Sequence variants of a minibinder against a rubrerythrin diiron-binding domain

Target, rubrerythrin diiron-binding domain-containing protein (Bacteria): MSAENPAPGVEQAIVTAIAFETRVRDTYREAMDASTDETGKRVFGLLAKEEQGHLDYLNSRLEQWRKTGVVTAEALETRVPPVDVIEQGAKKLRSHLAGEDRGEEVKMLQKAEEVERATSEFYREMVNTLEDEAQRMFARFLEIEEGHLAIVRAEIDALSGSGYFFDFGEFNLEA

Starting minibinder, 80 residues: RKKISSSDMAKIIFAIAKEWDNKTIDELAELFVEKLAEALGSDDTDEMEELLDEIKENTEDMDQLEFLDMLFDILEEFLN

Structure prediction before any mutation:
Amino acid sequence: MSAENPAPGVEQAIVTAIAFETRVRDTYREAMDASTDETGKRVFGLLAKEEQGHLDYLNSRLEQWRKTGVVTAEALETRVPPVDVIEQGAKKLRSHLAGEDRGEEVKMLQKAEEVERATSEFYREMVNTLEDEAQRMFARFLEIEEGHLAIVRAEIDALSGSGYFFDFGEFNLEA
Amino acid sequence: RKKISSSDMAKIIFAIAKEWDNKTIDELAELFVEKLAEALGSDDTDEMEELLDEIKENTEDMDQLEFLDMLFDILEEFLN
């Protein structure tokens, strides 16, 4: 009669993911609000919106688990390009002269990088720990978070080198 | 001041989340401080005791997400 928990740890993993994604979303929202640069606001806003989509997805999965004891890996889309596309686009931008002092935006991106890295490490742990559908779901999140890290690193490099944000929202090479 | 890595942060948060249904909030606070001290490589029991007391004073009636959010706030002080 007790088959309502066939994959122990799944609920805790989803709740923990919600906690991480909330942190990341709020970090991007704070960065968006604080940035005075139009491209910076757009970049941070797109990242915050992506994280809100992750939260909506995770809450849906948590509801399924709580009602049924099962979670299925539904499709999760991202607007972030593949890592290799991001890195090529960022490399192209680096030819500009360094010079502008964007210290506050760089600090906010460095904070975002640390939170994203912690989130990515959590997802990696879930991929190594969970099985079946839950594992596939978190593997998809890990893949997307690697893209988020690549974007944040590209933005730090761009601001440090050229003083301009890398506008990945307009740099959609594969769409 | 000693620091933790992003990997330490992730491991600590999940370790606490896993025990939510198995421990009281006071026991979770104790586990958190133990894990943090371990990650810092610190034997400073006075600092950790003060932190533990502060956590216990502020956790009444928290649900799991509220508790984890508070722990994130604490861990951010030790990042980098």
């Amino acid at each position: 009669m007790s088959a309502e928990n066939p994959a122990p740890g799944v609920e805790q993993a989803i709740v923990t993911a919600i906690a991480f994604e909330t942190r990341v979303r709020d970090t991007y929202r704070e960065a968006m609000d604080a940035s005075t640069d139009e491209t910076g606001k757009r970049v941070f806003g797109l990242l915050a919106k992506e994280e809100q989509g992750h939260l909506d997805y995770l809450n849906s999965r948590l509801e399924q688990w709580r009602k049924t004891g099962v979670v299925t890996a539904e499709a999760l889309e991202t607007r972030v390009p593949p890592v290799d596309v991001i890195e090529q686009g960022a490399k192209k931008l680096r030819s500009h002269l360094a010079g502008e002092d964007r210290g506050e935006e760089v600090k906010m991106l460095q904070k975002a990088e640390e939170v994203e890295r912690a989130t990515s490490e959590f997802y990696r742990e879930m991929v190594n720990t969970l099985e079946d559908e839950a594992q596939r779901m978190f593997a998809r999140f890990l893949e997307i978070e690697e893209g988020h890290l690549a974007i944040v690193r590209a933005e730090i490099d761009a601001l440090s080198g050229s003083g301009y944000f890398f506008d990945f929202g307009e740099f959609n090479l594969e769409a | 001041r000693k620091k933790i890595s992003s990997s330490d942060m992730a491991k600590i948060i999940f370790a606490i989340a896993k025990e939510w249904d198995n421990k009281t909030i006071d026991e979770l606070a104790e586990l958190f401080v133990e894990k943090l001290a371990e990650a810092l490589g610190s034997d400073d029991t006075d600092e950790m005791e003060e932190l533990l007391d502060e956590i216990k004073e502020n956790t009444e009636d928290m649900d799991q997400l509220e508790f984890l959010d508070m722990l994130f706030d604490i861990l951010e002080e030790f990042l980098n």

The structures, and every change in binding reported here, are computed predictions, not laboratory measurements.

1. The first variant carries a single change, Q64L, in helix 4 of the binder. In the starting design, which is the first working design, Gln64 rests against Val15 of the target. The change is predicted to be neutral, and the working design stays as it is. Leu64 keeps the same contact with Val15, while the binder's Phe14 shifts from Thr16 toward Glu125 of the target. The likely reason for the small effect is that either side chain can cover Val15.

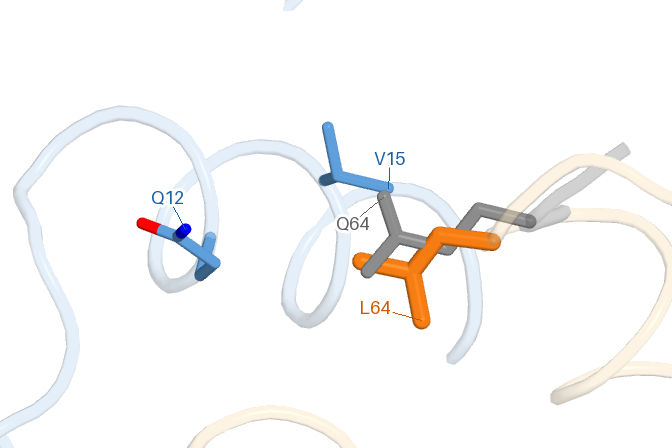
Close-up of Q64L with target residues Gln12 and Val15; the old side chain is gray, the new one orange and the target's residues blue. In every panel, a dashed line is a polar contact in that particular model; only those that persist from model to model count as bonds in the text.

2. The second variant is L51V/L65V. Leu51, in helix 3, has no lasting contact with the target, whereas Leu65, in helix 4, lies against the target's Val15, Ile18 and Ala19. The pair is predicted to diminish binding, so it is set aside. Val51 still meets nothing on the target. Val65 keeps only Ile18, and two contacts in helix 1 also disappear: Ser7 with Glu121 and Ala10 with Phe122. The shorter Val side chain probably covers less of the nonpolar patch, although the two changes are not tested apart.

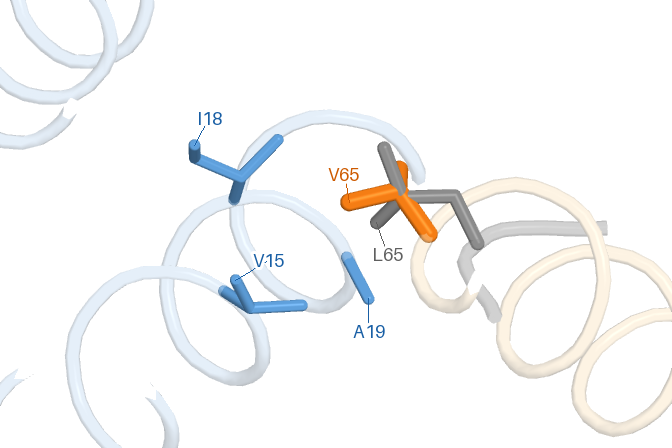
Close-up of L65V with target residues Val15, Ile18 and Ala19.

3. The third variant is D46E/L79M. Asp46, in helix 3, does not contact the target, and Leu79, near the end of helix 4, only grazes the target's Glu114. This variant comes out ahead in the prediction and becomes the working design. Glu46 remains without a target contact, while Met79 now lies against Glu114. Elsewhere, the binder's Trp20 gains Gln12 and Leu68 gains Thr16, but Glu76 loses its salt bridge with Lys111. The longer, flexible Met may simply reach Glu114 better; the contacts give no role to D46E, and neither change is isolated.

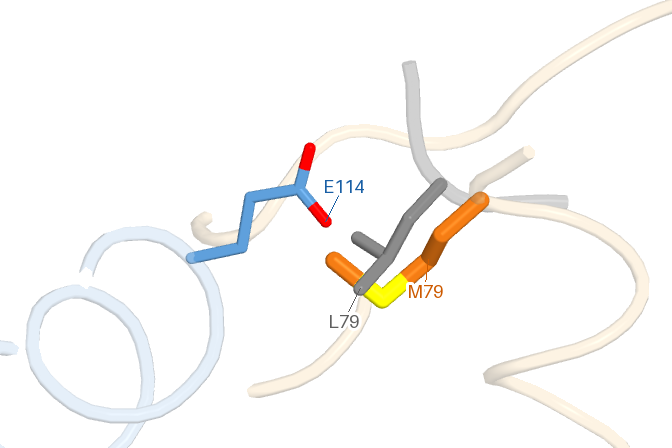
Close-up of L79M with target residue Glu114.

4. The fourth variant is K18Y/W20S, both in helix 1. In the working design, Lys18 sits against the target's Pro6 and Trp20 against its Gln12. Together the changes are predicted to be strongly deleterious, and the working design is retained. Tyr18 makes only marginal contact with Gly9 and Gln12, and Ser20 is no better placed at Gln12. The binder's Phe14 also loses Glu125, and its Leu68 loses Thr16. One plausible factor is the exchange of a large aromatic residue for a very small polar one at position 20, but this variant alone cannot separate the two changes.

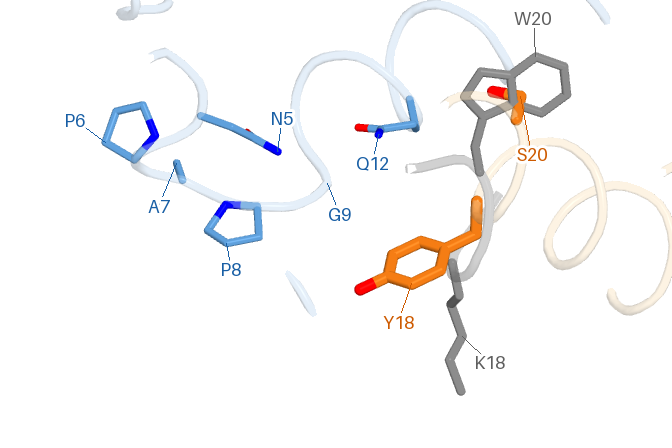
Close-up of K18Y/W20S with target residues Asn5, Pro6, Ala7, Pro8, Gly9 and Gln12.

5. The fifth variant is L65Y/E76R, both in helix 4. Leu65 covers the target's Ile18 and Ala19, and Glu76 forms a salt bridge with Arg23. Predicted affinity decreases, and the variant is not carried forward. Tyr65 holds on to both of its predecessor's contacts. Arg76 pairs instead with Glu114 and lies against Lys111, while the side chain of Ser6 loses its hydrogen bond to the backbone of Glu114. A likely contributor is charge: Arg76 gives up the attraction to Arg23 and places a positive group beside Lys111. The share due to L65Y is unknown.

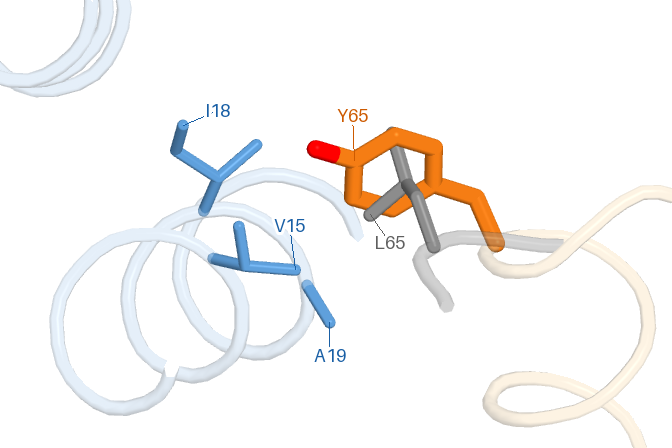
Close-up of L65Y with target residues Val15, Ile18 and Ala19.

6. The sixth variant is D69N/M79I, again in helix 4. Asp69 engages the target's Arg23 twice, through a salt bridge and through a hydrogen bond from its own backbone, while Met79 lies against Glu114. The variant comes out behind in the prediction, and the working design does not change. Asn69 has only slight contact with Ala19 and Arg23, and Ile79 is similarly loose at Glu114. Asn carries no charge, so the salt bridge cannot form; this may account for part of the loss, with the weaker contact at position 79 as another candidate.

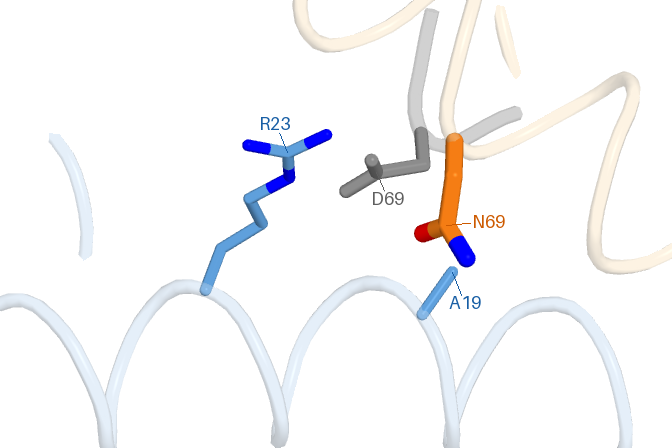
Close-up of D69N with target residues Ala19 and Arg23.

7. The seventh variant is M9E/F72Y. Met9, in helix 1, touches the target's Ala118; Phe72, in helix 4, covers Ala19, Phe20 and Arg23. The pair is predicted to be severely damaging, and it is dropped. Neither Glu9 nor Tyr72 settles into a reliable modelled position, so no new contacts can be described. Glu9 replaces a nonpolar side chain with a charged one beside Ala118, which is a plausible source of trouble, but the effect of each change remains unresolved.

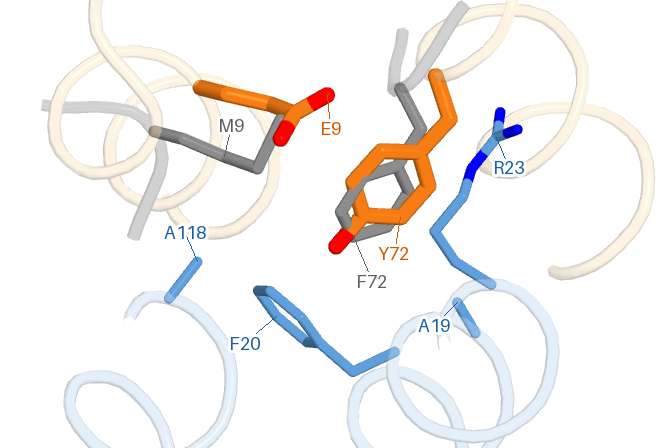
Close-up of F72Y/M9E with target residues Ala19, Phe20, Arg23 and Ala118.

8. The eighth variant is A10I/N22D, in helix 1. Ala10 sits against the target's Ala118 and Glu121, and Asn22 has no lasting contact with it. Predicted affinity decreases sharply, leaving the working design in place. Ile10 actually touches more of the target, adding Phe20 and Phe122, while Asp22 still touches nothing. However, Ser6 loses both its hydrogen bond to the Glu114 backbone and its contact with Arg117, and Met9 loses Ala118. The bulkier side chain may crowd this part of the interface and disturb its neighbors.

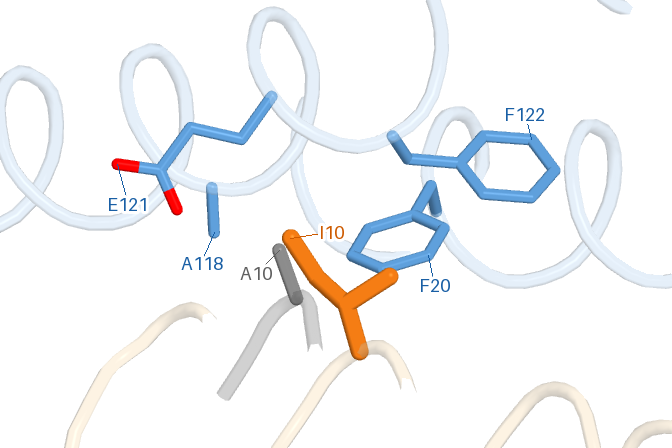
Close-up of A10I with target residues Phe20, Ala118, Glu121 and Phe122.

9. The ninth variant is L65W/F72Y, in helix 4. Leu65 covers the target's Ile18 and Ala19, and Phe72 covers Ala19, Phe20 and Arg23. The combination is predicted to diminish binding by a wide margin, and it does not replace the working design. Trp65 only skims Ile18 and Ala19, and Tyr72 keeps Phe20 and Arg23 but loses Ala19. In helix 1, Met9 and Ala10 both part from Ala118. Glu76 regains its salt bridge with Lys111, evidently without rescuing the variant. Trp is probably too large to sit well where Leu65 does, though F72Y may share the blame.

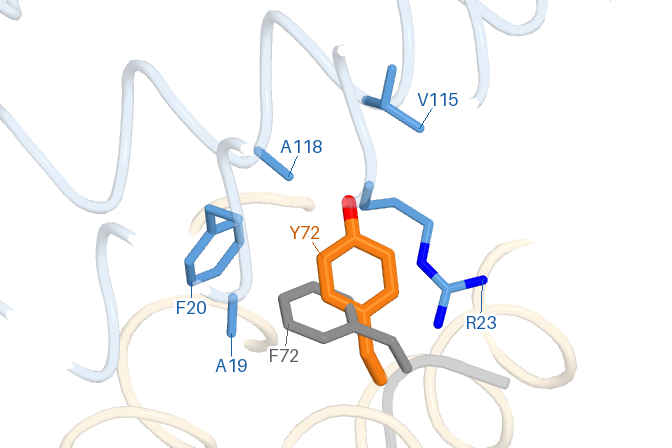
Close-up of F72Y with target residues Ala19, Phe20, Arg23, Val115 and Ala118.

10. The tenth variant is N22A/F72M. Asn22 is away from the target, and Phe72 has the same three partners as before: Ala19, Phe20 and Arg23. The variant is predicted to be tolerated, with binding about level, and the working design stands. Ala22 makes no target contact, and Met72 reproduces all three contacts of Phe72. Several helix 1 contacts shift, including the loss of Gln12 by Trp20. Met is nonpolar and fairly large, which probably lets it stand in for Phe here.

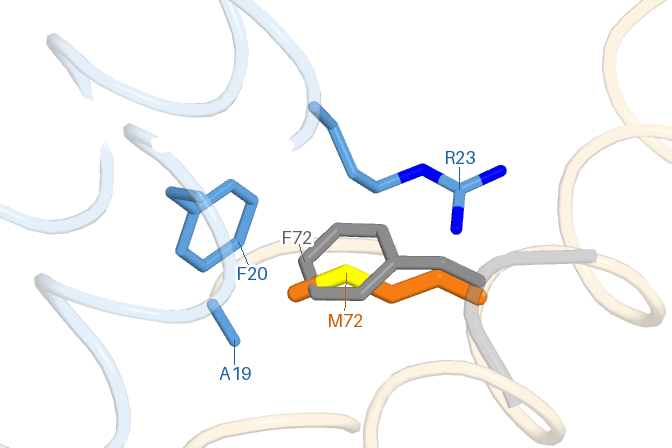
Close-up of F72M with target residues Ala19, Phe20 and Arg23.

11. The eleventh variant is S6N alone, near the start of helix 1. The Ser6 side chain hydrogen-bonds to the backbone of the target's Glu114 and also rests against Arg117 and Ala118. The change is predicted to be deleterious, and Ser6 stays in the working design. Asn6 keeps Arg117 and Ala118 but not the hydrogen bond. Ala10, Phe14 and Trp20 each lose a contact as well, while Glu76 regains Lys111. Asn is polar but larger than Ser, so it may not fit closely enough to restore the bond.

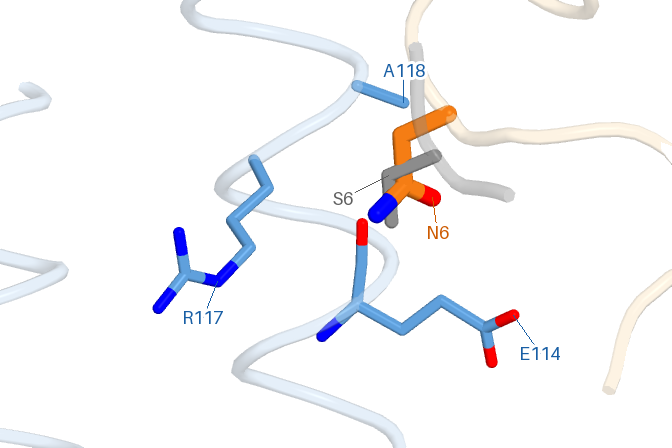
Close-up of S6N with target residues Glu114, Arg117 and Ala118.

12. The twelfth variant is D69L/D73N, in helix 4. Both Asp residues form salt bridges with the target's Arg23, and the backbone of Asp69 adds a hydrogen bond to it. The variant is predicted to boost binding and becomes the working design. Leu69 lies against Ala19 and Thr22, while Asn73 has no lasting target contact. Ala17 gains Thr16, Met9 loses Ala118, and Glu76 still pairs with Arg23. Nonpolar contact from Leu69 may outweigh the lost charge pairing, but the two changes are tested only together.

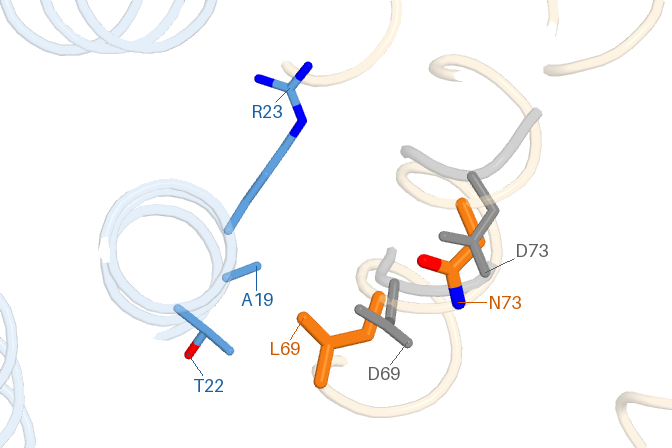
Close-up of D69L/D73N with target residues Ala19, Thr22 and Arg23.

13. The thirteenth variant is F14W alone, in helix 1. Phe14 touches the target's Pro8, Glu125 and Met126. The change is predicted to be advantageous, and Trp14 enters the working design. It meets Gln12, Ala13, Thr16, Phe122 and Met126, and Met9 recovers Ala118. In exchange, Lys18 loses Pro6 and Trp20 loses Gln12. The larger aromatic surface of Trp, which spans more of the target, is the probable reason.

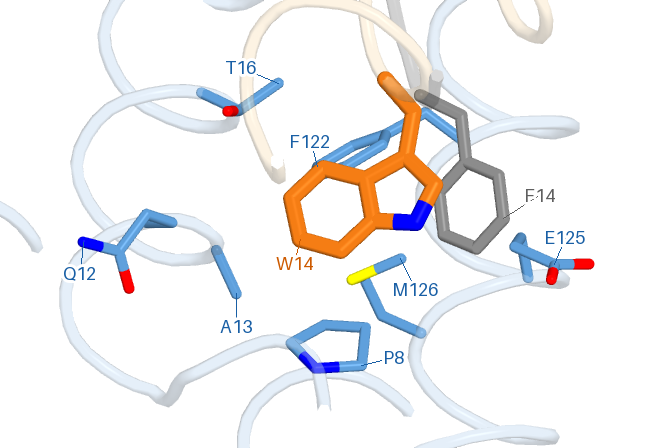
Close-up of F14W with target residues Pro8, Gln12, Ala13, Thr16, Phe122, Glu125 and Met126.

14. The fourteenth variant is K18Y alone, in helix 1. Lys18 is now only loosely near the target's Gln12. The change is predicted to be neutral, and Lys18 is kept. Tyr18 has no lasting target contact, and a hydrogen bond appears between the binder's Asn73 and the target's Arg23. With so little contact to lose, a small effect is unsurprising. The result also points to W20S as the more harmful half of the earlier K18Y/W20S pair, although the working design has changed since then.

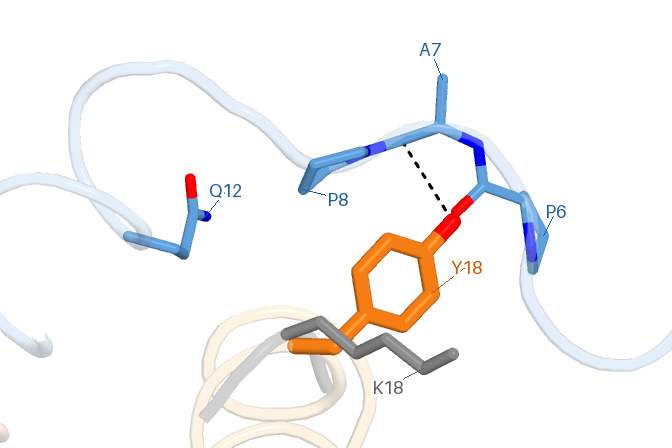
Close-up of K18Y with target residues Pro6, Ala7, Pro8 and Gln12.

15. The fifteenth variant is A10Y/W14L, in helix 1. Ala10 touches the target's Ala118, Glu121 and Phe122, and Trp14 has the five contacts described above. The pair is predicted to be highly damaging, and the working design is unchanged. Tyr10 reaches Phe20, Glu121, Phe122 and Glu125, but Leu14 retains only Phe122 and adds Pro8. Ser6 again loses the Glu114 backbone and Arg117, and Met9 loses Ala118, just as with A10I. Excess bulk at position 10 and lost aromatic surface at position 14 are both reasonable suspects.

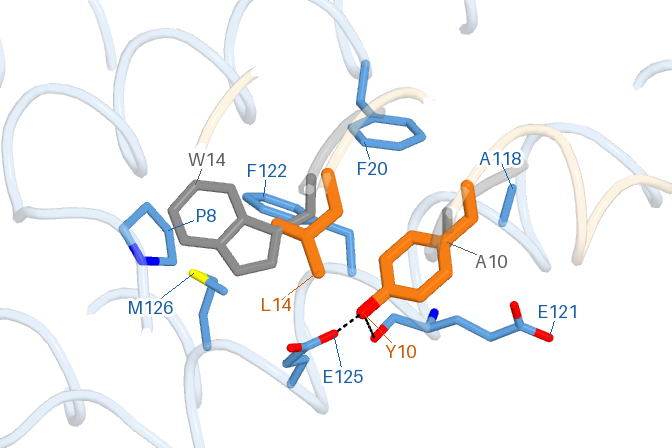
Close-up of W14L/A10Y with target residues Pro8, Phe20, Ala118, Glu121, Phe122, Glu125 and Met126.

16. The sixteenth variant is I13V/E76D. Ile13, in helix 1, rests against the target's Phe20; Glu76, in helix 4, forms salt bridges with Arg23 and Lys111. Binding is predicted to hold about level, so the working design is kept. Val13 still meets Phe20, and Asp76 preserves both salt bridges, though Met9 loses Ala118. Both changes conserve the character of the side chain, nonpolar in one case and negative in the other, which probably explains the tolerance.

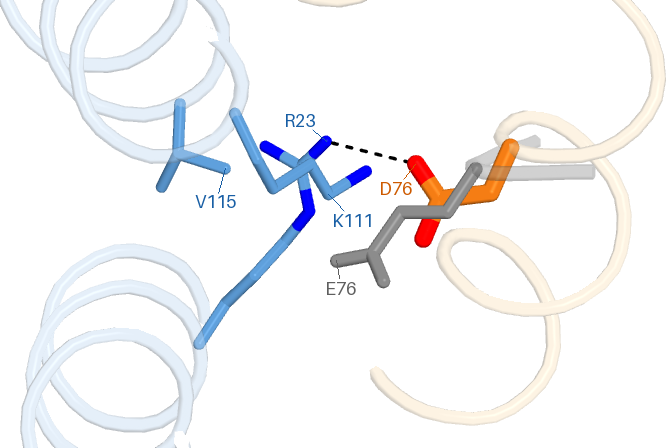
Close-up of E76D with target residues Arg23, Lys111 and Val115.

The best design overall is the working design after F14W. It differs from the starting design by F14W/D46E/D69L/D73N/L79M, and its predicted affinity is far higher.

Final design: RKKISSSDMAKIIWAIAKEWDNKTIDELAELFVEKLAEALGSDDTEEMEELLDEIKENTEDMDQLEFLLMLFNILEEFMN

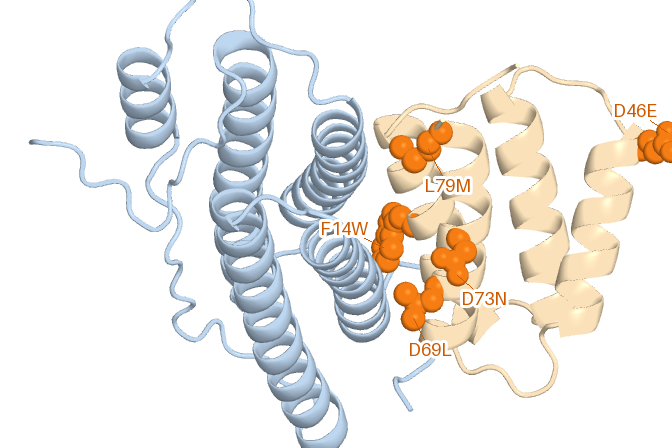
The whole final complex, with the target in pale blue, the binder in pale orange and the side chains that differ from the start as orange spheres.

What the predictions favor against this target is a mostly nonpolar surface on helices 1 and 4, framed by a few polar contacts. In helix 1, position 14 wants a large aromatic side chain: Trp is preferred to Phe in a direct test, and Leu appears in a much weaker pair. Position 10 seems to need something small, since Ile and Tyr both occur in strongly weakened variants despite making more contacts. Ser6 is best left alone, as even Asn costs predicted affinity. Trp20 also appears worth keeping, and a charge at position 9 looks risky.

In helix 4, Leu is the safest choice at position 65; Val, Tyr and Trp all appear in weaker variants, always with a partner change. Position 72 accepts Phe or Met, while Tyr features in two poor pairs. Leu at position 69 and Met at position 79 belong to improved variants, although neither is tested alone. Position 76 should stay negative to face the target's Arg23 and Lys111: Asp is tolerated alongside I13V, whereas Arg accompanies a loss. Positions 18 and 64 are more forgiving.

The main things to avoid are bulk at position 10, lost aromatic surface at position 14 and a positive charge at position 76. A new contact is not a gain in itself if neighboring residues lose theirs.